The starting design is an antibody Fv set against a DUF7848 domain-containing protein from Streptomycetaceae.

Target: MSTRAIYRHVVHTIRHAPEGGITYEAFCVTGGCGAESGPHPEQEAAQDWALRHTGRTGHDLFRRVFTDHAEVTRAE

Starting design: VH: EVQLQQSGGELAKPGASVKMSCKSSGYDSTGGLMHWAKQAAGAGLEWIGYIVPSSGSTAYNAAFKGKATLAADKSSSTAYMAAAALTSEDSAVYYCARRLGADEIYWGQGTTLTVSS VL: DVLMTQAPLTLPVSLGDQASISCRSSQALLSEIGRRYLEWYLQKPGQSPALLIYKVSNRFSGVPDRFSGSGSGTDFTLKISRVEAEDLGVYYCFQRFNNTFTFGGGTKLEIK

The predicted pose of the binder on its target:
């Protein structure tokens, strides 16, 4: 920084955009299974599906996908 | 397997309120989401909203905000839909449907509401 | 927000005919992970809706292979290769994209 230069960083904020909310999905990754929860608007529904799937099948590893959108705005 | 049993038909006057029920039985009667849909006579299906029975969280179609209220009682495995300020346009069959997974959805038999003026 | 339009509203057929039902969305239904959550239901007279097809083209367990679903973008189709009496009723498409939920207006399959 020069001794006389003043640099101003513009503060930005990032926040969850409200449109669509968050989509929650779970996918069983046991080979050949192919089962999935489908999209749920609430985490509990996707989680309950995965737990029930394990109880029925013994399959115990899942890929979880959480999808949202973010909005970036200039603080000033 | 999940089975859904809905309450019996209702006859109401304009301006009244109604509360109908949807009881789940069978495997995992508290998981997933409970959806509600309306089908007026001669009309198609229209989505009303959902409730997550385990948490009580809800969401509504904007057209039904203020008309419908969804609730659930986990101890009895029963979901409820209430409708207020009834008009003849609320006459319909109302379905509950339980969504568990991508290919897992179970429907109740429907509750007929008749609002006569 | 997502409008679903079905055509035709009524589809008269003879038994054994091929039938084709169209469903069009007001916007694309492709999710961020490459899935299209478009379903087809049959409501037989006096019955509740029953799932036939999920994720555009996957037949639900027990659904005969004469039913097939297809589509992408905004245009989706249900085909029945040989209509049988048990196929009569009203068909609905249904979408669940970005936490929205919309039925199509329905297509009544009936004997001419």
């Amino acid at each position: 920084m020069s001794t006389r230069a003043i640099y101003r960083h513009v503060v930005h904020t990032i926040r969850h955009a409200p449109e669509g909310g968050i989509t929650y999905e779970a996918f069983c990754v046991t080979g050949g299974c192919g089962a999935e929860s489908g999209p749920h608007p609430e985490q509990e529904a996707a989680q309950d599906w995965a737990l029930r799937h394990t109880g029925r099948t013994g399959h115990d590893l899942f890929r979880r996908v959480f999808t949202d959108h973010a909005e970036v705005t200039r603080a000033e | 397997e999940v089975q859904l049993q809905q309450s019996g038909g209702e006859l109401a006057k304009p301006g009244a309120s109604v509360k109908m029920s949807c009881k789940s039985s069978g495997y995992d009667s508290t998981g997933g989401l409970m959806h509600w849909a309306k089908q007026a006579a001669g009309a198609g299906l229209e989505w009303i909203g959902y409730i997550v029975p385990s948490s009580g969280s809800t969401a509504y179609n904007a057209a039904f905000k203020g008309k419908a209220t969804l609730a659930a009682d986990k101890s009895s495995s029963t979901a409820y839909m209430a409708a207020a300020a009834l008009t003849s346009e609320d006459s319909a069959v109302y379905y509950c449907a339980r969504r568990l997974g991508a290919d897992e959805i179970y429907w109740g038999q429907g509750t007929t509401l008749t609002v006569s003026s | 927000d997502v409008l679903m339009t079905q055509a035709p509203l009524t589809l008269p057929v003879s038994l054994g005919d091929q039938a084709s039902i169209s469903c069009r969305s007001s916007q694309a239904l492709l999710s961020e992970i490459g899935r299209r959550y478009l379903e087809w239901y049959l409501q037989k007279p006096g019955q509740s809706p029953a799932l036939l097809i999920y994720k555009v083209s996957n037949r639900f367990s027990g659904v005969p292979d004469r039913f097939s679903g297809s589509g992408s973008g905004t245009d989706f189709t249900l085909k029945i290769s040989r209509v049988e009496a048990e196929d009569l009723g009203v068909y609905y498409c249904f979408q669940r994209f970005n936490n929205t939920f919309t039925f199509g207006g329905g297509t009544k399959l009936e004997i001419k």

Numbering runs sequentially along each chain, not by an antibody scheme. Binder residues are marked VH or VL, and unmarked residues are the target's. VH lies along the loop from Glu36 to Glu42 and the helix bearing Trp49, Arg52 and Arg56. VL shares that loop and reaches the strands around Glu25, Phe27 and Thr67.

All structures and effects here come from a structure prediction model, not from measurement. Each variant is made from, and compared with, the baseline, the best design so far.

## VH Tyr27→His

VH Tyr27, in CDR-H1, rests against Arg56. True or false: with histidine here, predicted binding falls below the baseline's?

False; it is about as good. Histidine makes no lasting contact, so the packing on Arg56 seems to add little. The baseline stays.

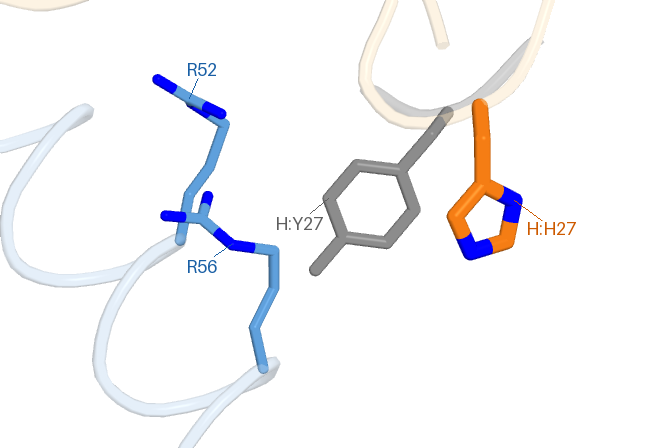
VH Tyr27→His near Arg52 and Arg56, with the old side chain gray, the new one orange and target residues blue. Here and below, any dashes link polar atoms that lie close in one sampled model; the text goes by what most predictions agree on, which may be fewer bonds.

## VL Arg35→Glu

VL Arg35, in CDR-L1, forms a salt bridge with Glu36 but sits near the like-charged Arg63. Could glutamate give a tighter hold?

No, the predicted hold stays similar. Glutamate finds no steady partner, and losing an attraction and a repulsion together may even out.

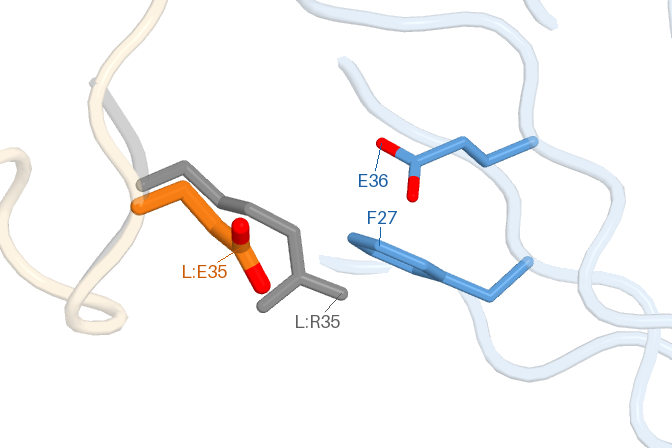
VL Arg35→Glu with Phe27 and Glu36.

## VH Val52→Leu

VH Val52, in CDR-H2, lies against Glu42. Would leucine compromise the hold?

Unlikely; the modelled hold tightens, and this becomes the baseline. Leucine touches both Glu42 and Glu44, its extra carbon probably letting it reach the nonpolar stems of both glutamates. VH Leu33 also shifts from His40 to Glu42.

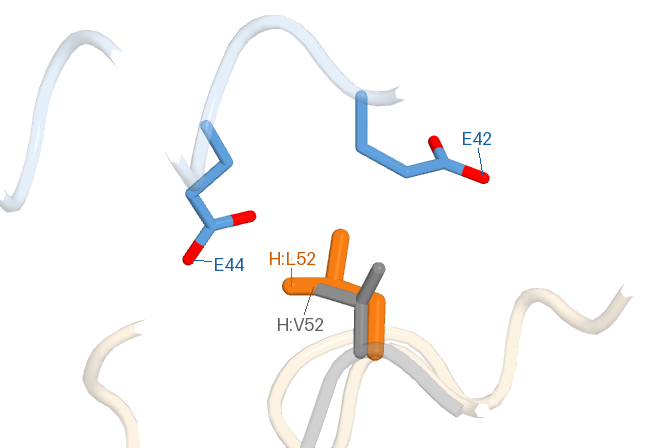
VH Val52→Leu with Glu42 and Glu44.

## VH Gly101→Phe

VH Gly101, in CDR-H3, just grazes Glu36, Ser37 and Trp49. Does phenylalanine sacrifice binding strength?

Yes, predicted strength drops sharply, and the change is discarded. The model can no longer place the binder with confidence. The ring may not fit, or the loop may need glycine's flexibility.

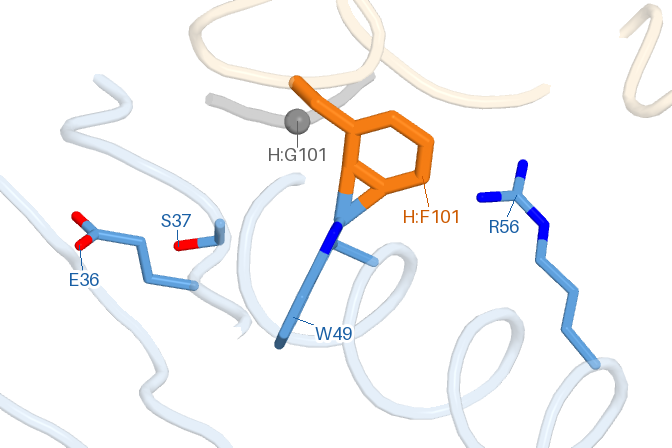
VH Gly101→Phe with Glu36, Ser37, Trp49 and Arg56.

## VH Arg99→Phe

VH Arg99, in CDR-H3, only brushes His40. Would phenylalanine be expected to raise or lower binding?

Raise it, most likely, and the change is kept. The ring hardly touches His40 either, but VH Tyr27 and VH Ser29 gain hydrogen bonds to Asp48, while a salt bridge and a hydrogen bond go elsewhere. The benefit looks indirect, perhaps through repositioning CDR-H1.

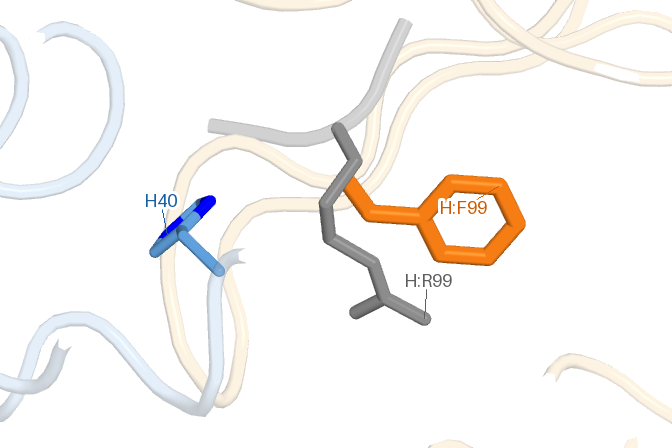
VH Arg99→Phe with His40.

## VL Asn99→Val

VL Asn99, in CDR-L3, touches Pro41 and hydrogen-bonds to Thr23 and the backbone of Gly20 and Ile22. How does binding shift, if at all, with valine?

It hardly shifts in the prediction, so asparagine stays. Valine cannot make those bonds and only skims the surface. Either they add little, or new CDR-L1 contacts with Thr67 and His69 compensate.

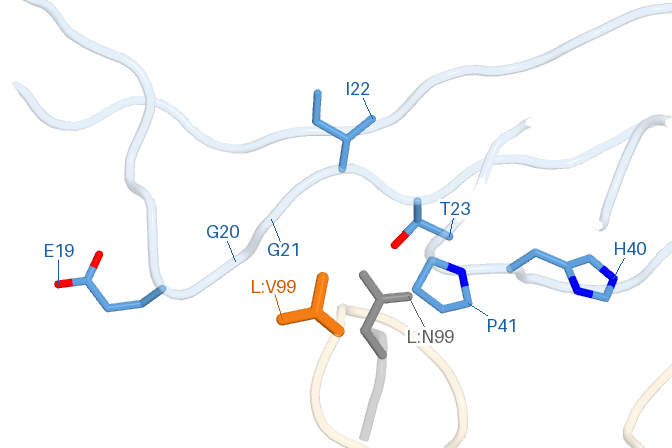
VL Asn99→Val with Gly20, Ile22, Thr23 and Pro41.

## VH Phe99→Leu

VH Phe99 has only a glancing contact with His40. True or false: with leucine, the binder no longer matches the baseline?

True, it is predicted to bind less well. Leucine likewise grazes His40, but VH Tyr27 loses Asp48 and Arg52. Hydrophobicity alone seems insufficient; the ring's shape may support CDR-H1.

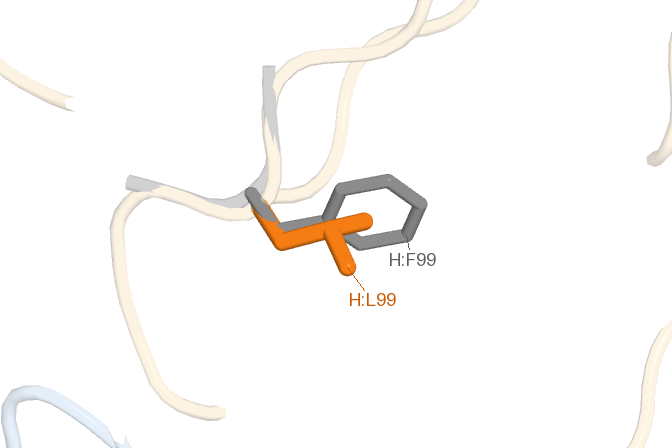
VH Phe99→Leu, with no target residue close enough to draw.

## VH Tyr50→Trp

VH Tyr50, in CDR-H2, lies on Pro41 and Glu42 and hydrogen-bonds to the latter. Could tryptophan tighten the hold?

No, the computed hold is similar, and tyrosine remains. Tryptophan covers both residues without the hydrogen bond, suggesting that the aromatic face matters more than the hydroxyl.

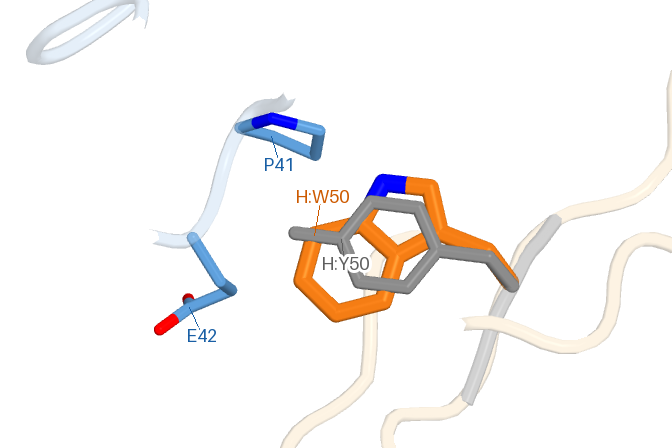
VH Tyr50→Trp with Pro41 and Glu42.

## VH Leu52→Val

VH Leu52 spans Glu42 and Glu44. Would returning to valine compromise the hold?

Yes, the predicted hold weakens greatly. Valine reaches only Glu42, and VH Tyr27 and VH Ser29 let go of Asp48. The loss exceeds the earlier gain from leucine, perhaps because the newer CDR-H1 contacts depend on it.

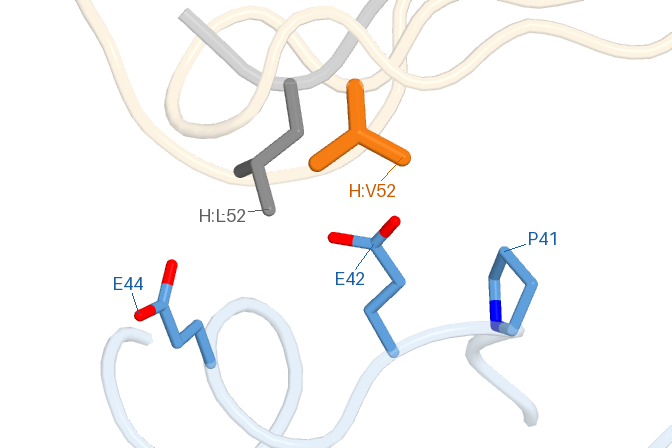
VH Leu52→Val with Pro41, Glu42 and Glu44.

## VL Arg35→Lys

VL Arg35 still pairs with Glu36, close to Arg63. Does lysine sacrifice strength?

Yes, modelled strength falls although the charge is preserved. Lysine holds no steady contact, and VH Tyr27 leaves Asp48. Glutamate lost the same salt bridge harmlessly on an earlier baseline, so the local contacts do not explain this result.

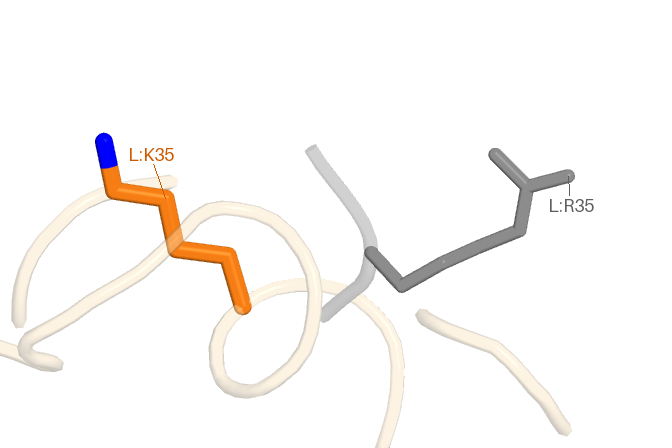
VL Arg35→Lys, with the old binder laid onto the new pose and no target residue close enough to draw.

## VH Ala102→Tyr

VH Ala102, in CDR-H3, touches Glu36 and makes backbone-to-backbone hydrogen bonds with Glu36 and Ser37. Would tyrosine be expected to raise or lower binding?

Raise it, most likely, and this variant becomes the baseline. The backbone bond to Glu36 survives, though the one to Ser37 does not, and tyrosine also lies against Gly38. Glycine leaves the backbone exposed, which probably suits a flat ring. VH Asp103 gains a hydrogen bond to Trp49 as well.

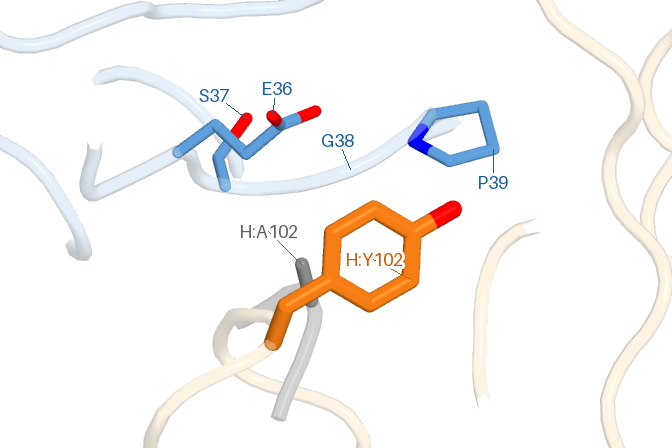
VH Ala102→Tyr with Glu36, Ser37, Gly38 and Pro39.

## VL Glu32→Asp

VL Glu32, in CDR-L1, touches Thr67 and His69 and hydrogen-bonds to the histidine. How does binding shift with aspartate?

Predicted binding stays level, and glutamate is retained. The shorter acid keeps the hydrogen bond but loses the packing, which appears dispensable. VL Arg35 trades Glu36 for Glu25.

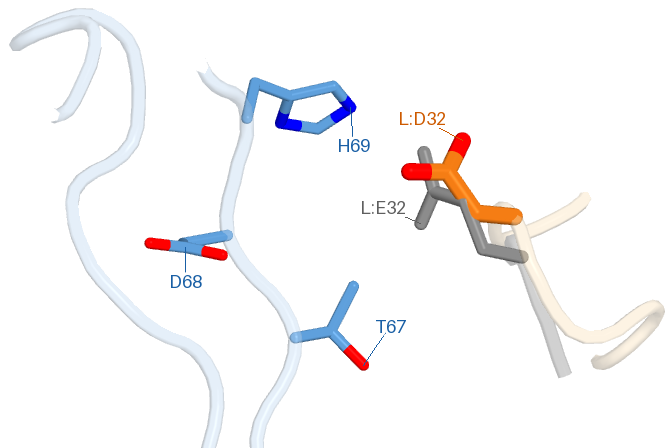
VL Glu32→Asp with Thr67, Asp68 and His69.

## VH Leu52→Asn

VH Leu52 offers Glu42 and Glu44 a nonpolar surface. True or false: with asparagine, the binder falls short of the baseline?

True, it is expected to bind less well. Asparagine hydrogen-bonds to both glutamates, but VH Leu33 and VH Tyr50 lose Glu42. Bonds that compete with water probably repay less than the packing they replace.

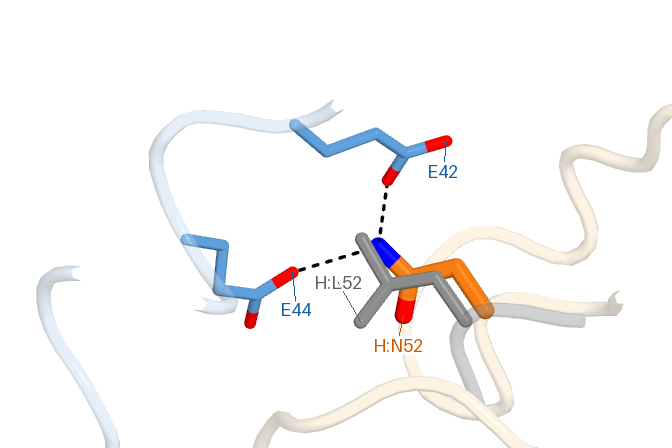
VH Leu52→Asn with Glu42 and Glu44.

## VH Ser57→Gly

VH Ser57, in CDR-H2, hydrogen-bonds to Glu42. Could glycine give a tighter hold?

No, the modelled hold stays similar, and serine stays. The contact disappears, apparently at little cost, perhaps because Glu42 has several other partners.

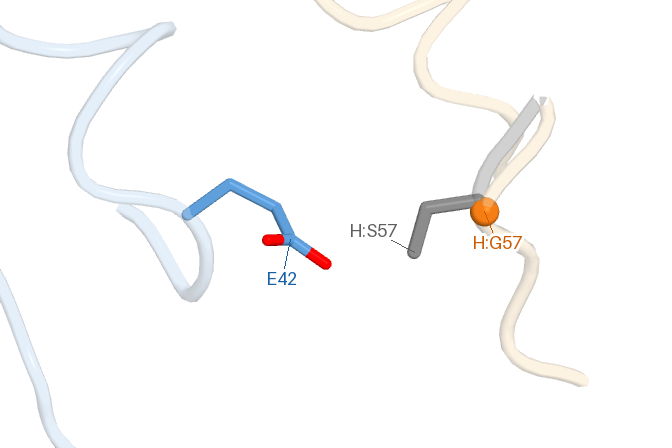
VH Ser57→Gly with Glu42.

## VH Gly31→Asp

VH Gly31, in CDR-H1, lightly touches Glu44, Ala45 and Asp48. Would aspartate compromise the hold?

Yes, severely, according to the prediction. Aspartate presses a negative charge against Asp48, which loses its hydrogen bonds from VH Tyr27 and VH Ser29. Repulsion and crowding probably outweigh the new backbone bonds nearby.

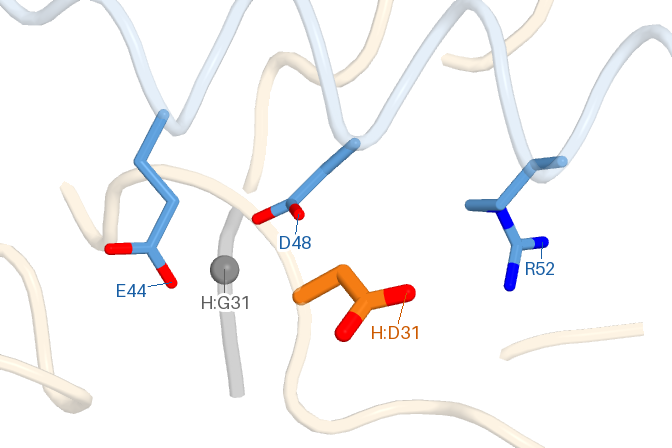
VH Gly31→Asp with Glu44, Asp48 and Arg52.

## VL Asn98→Phe

VL Asn98, in CDR-L3, skims Gly20, Thr23 and His69. Does phenylalanine sacrifice strength?

No, computed strength is preserved, though the baseline stands. The ring settles on His69 while VL Glu32 loses it, so one contact seems simply to replace another.

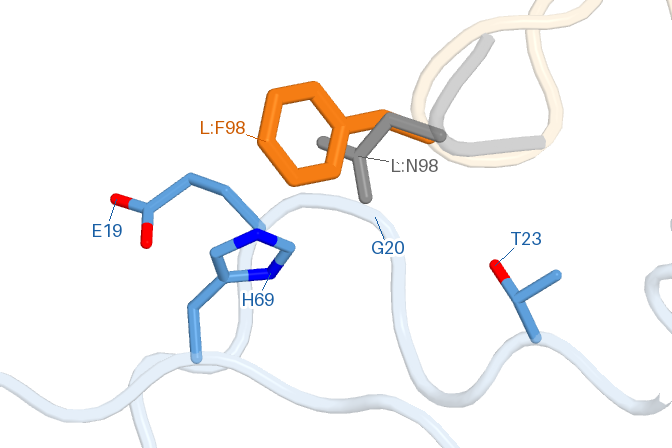
VL Asn98→Phe with Gly20, Thr23 and His69.

## VH Leu52→Tyr

VH Leu52 still rests on Glu42 and Glu44. Would tyrosine be expected to raise or lower binding?

Lower it, most likely. Tyrosine reaches on to Ala45 and Asp48, hydrogen-bonding to Asp48 and the Glu44 backbone. However, VH Tyr27 and VH Ser29 lose their bonds to Asp48, and VH Ser54 its bond to Glu44. The larger ring seems to displace better-placed partners.

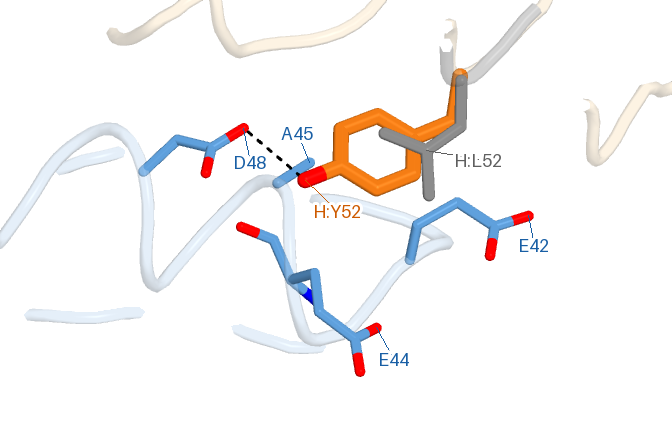
VH Leu52→Tyr with Glu42, Glu44, Ala45 and Asp48.

## What this target wants

The best design carries VH Val52→Leu + Arg99→Phe + Ala102→Tyr, with VL unchanged. It is predicted to bind far better than the start, with a confidently modelled interface.

Final design: VH: EVQLQQSGGELAKPGASVKMSCKSSGYDSTGGLMHWAKQAAGAGLEWIGYILPSSGSTAYNAAFKGKATLAADKSSSTAYMAAAALTSEDSAVYYCARFLGYDEIYWGQGTTLTVSS VL: DVLMTQAPLTLPVSLGDQASISCRSSQALLSEIGRRYLEWYLQKPGQSPALLIYKVSNRFSGVPDRFSGSGSGTDFTLKISRVEAEDLGVYYCFQRFNNTFTFGGGTKLEIK

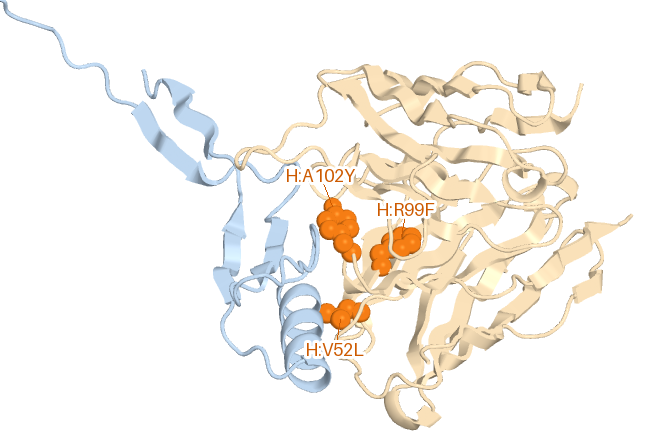
The final complex, with the target pale blue, the binder pale orange and side chains that differ from the start as orange spheres.

The predictions favor packing along the target's loop from Glu36 to Glu42 and the start of the following helix. VH 52 does best with a medium, nonpolar side chain: leucine beats the shorter valine, polar asparagine and bulky tyrosine. Aromatic rings suit VH 102 against Gly38 and VH 50 against Pro41. Phenylalanine at VH 99 seems to help indirectly, accompanying hydrogen bonds from VH Tyr27 and VH Ser29 to Asp48 that several weaker variants disturb.

VH Glu104 pairs with Arg52 and Arg56, VL Lys55 with Glu36, and VL Tyr37 with Glu25, though no variant tests these. VH 57 and VL 32, 98 and 99 tolerate the changes tried without gaining from them.

The predictions argue against bulk at VH Gly101, an acid at VH Gly31 facing Asp48, lysine at VL 35, and new contacts that displace established ones.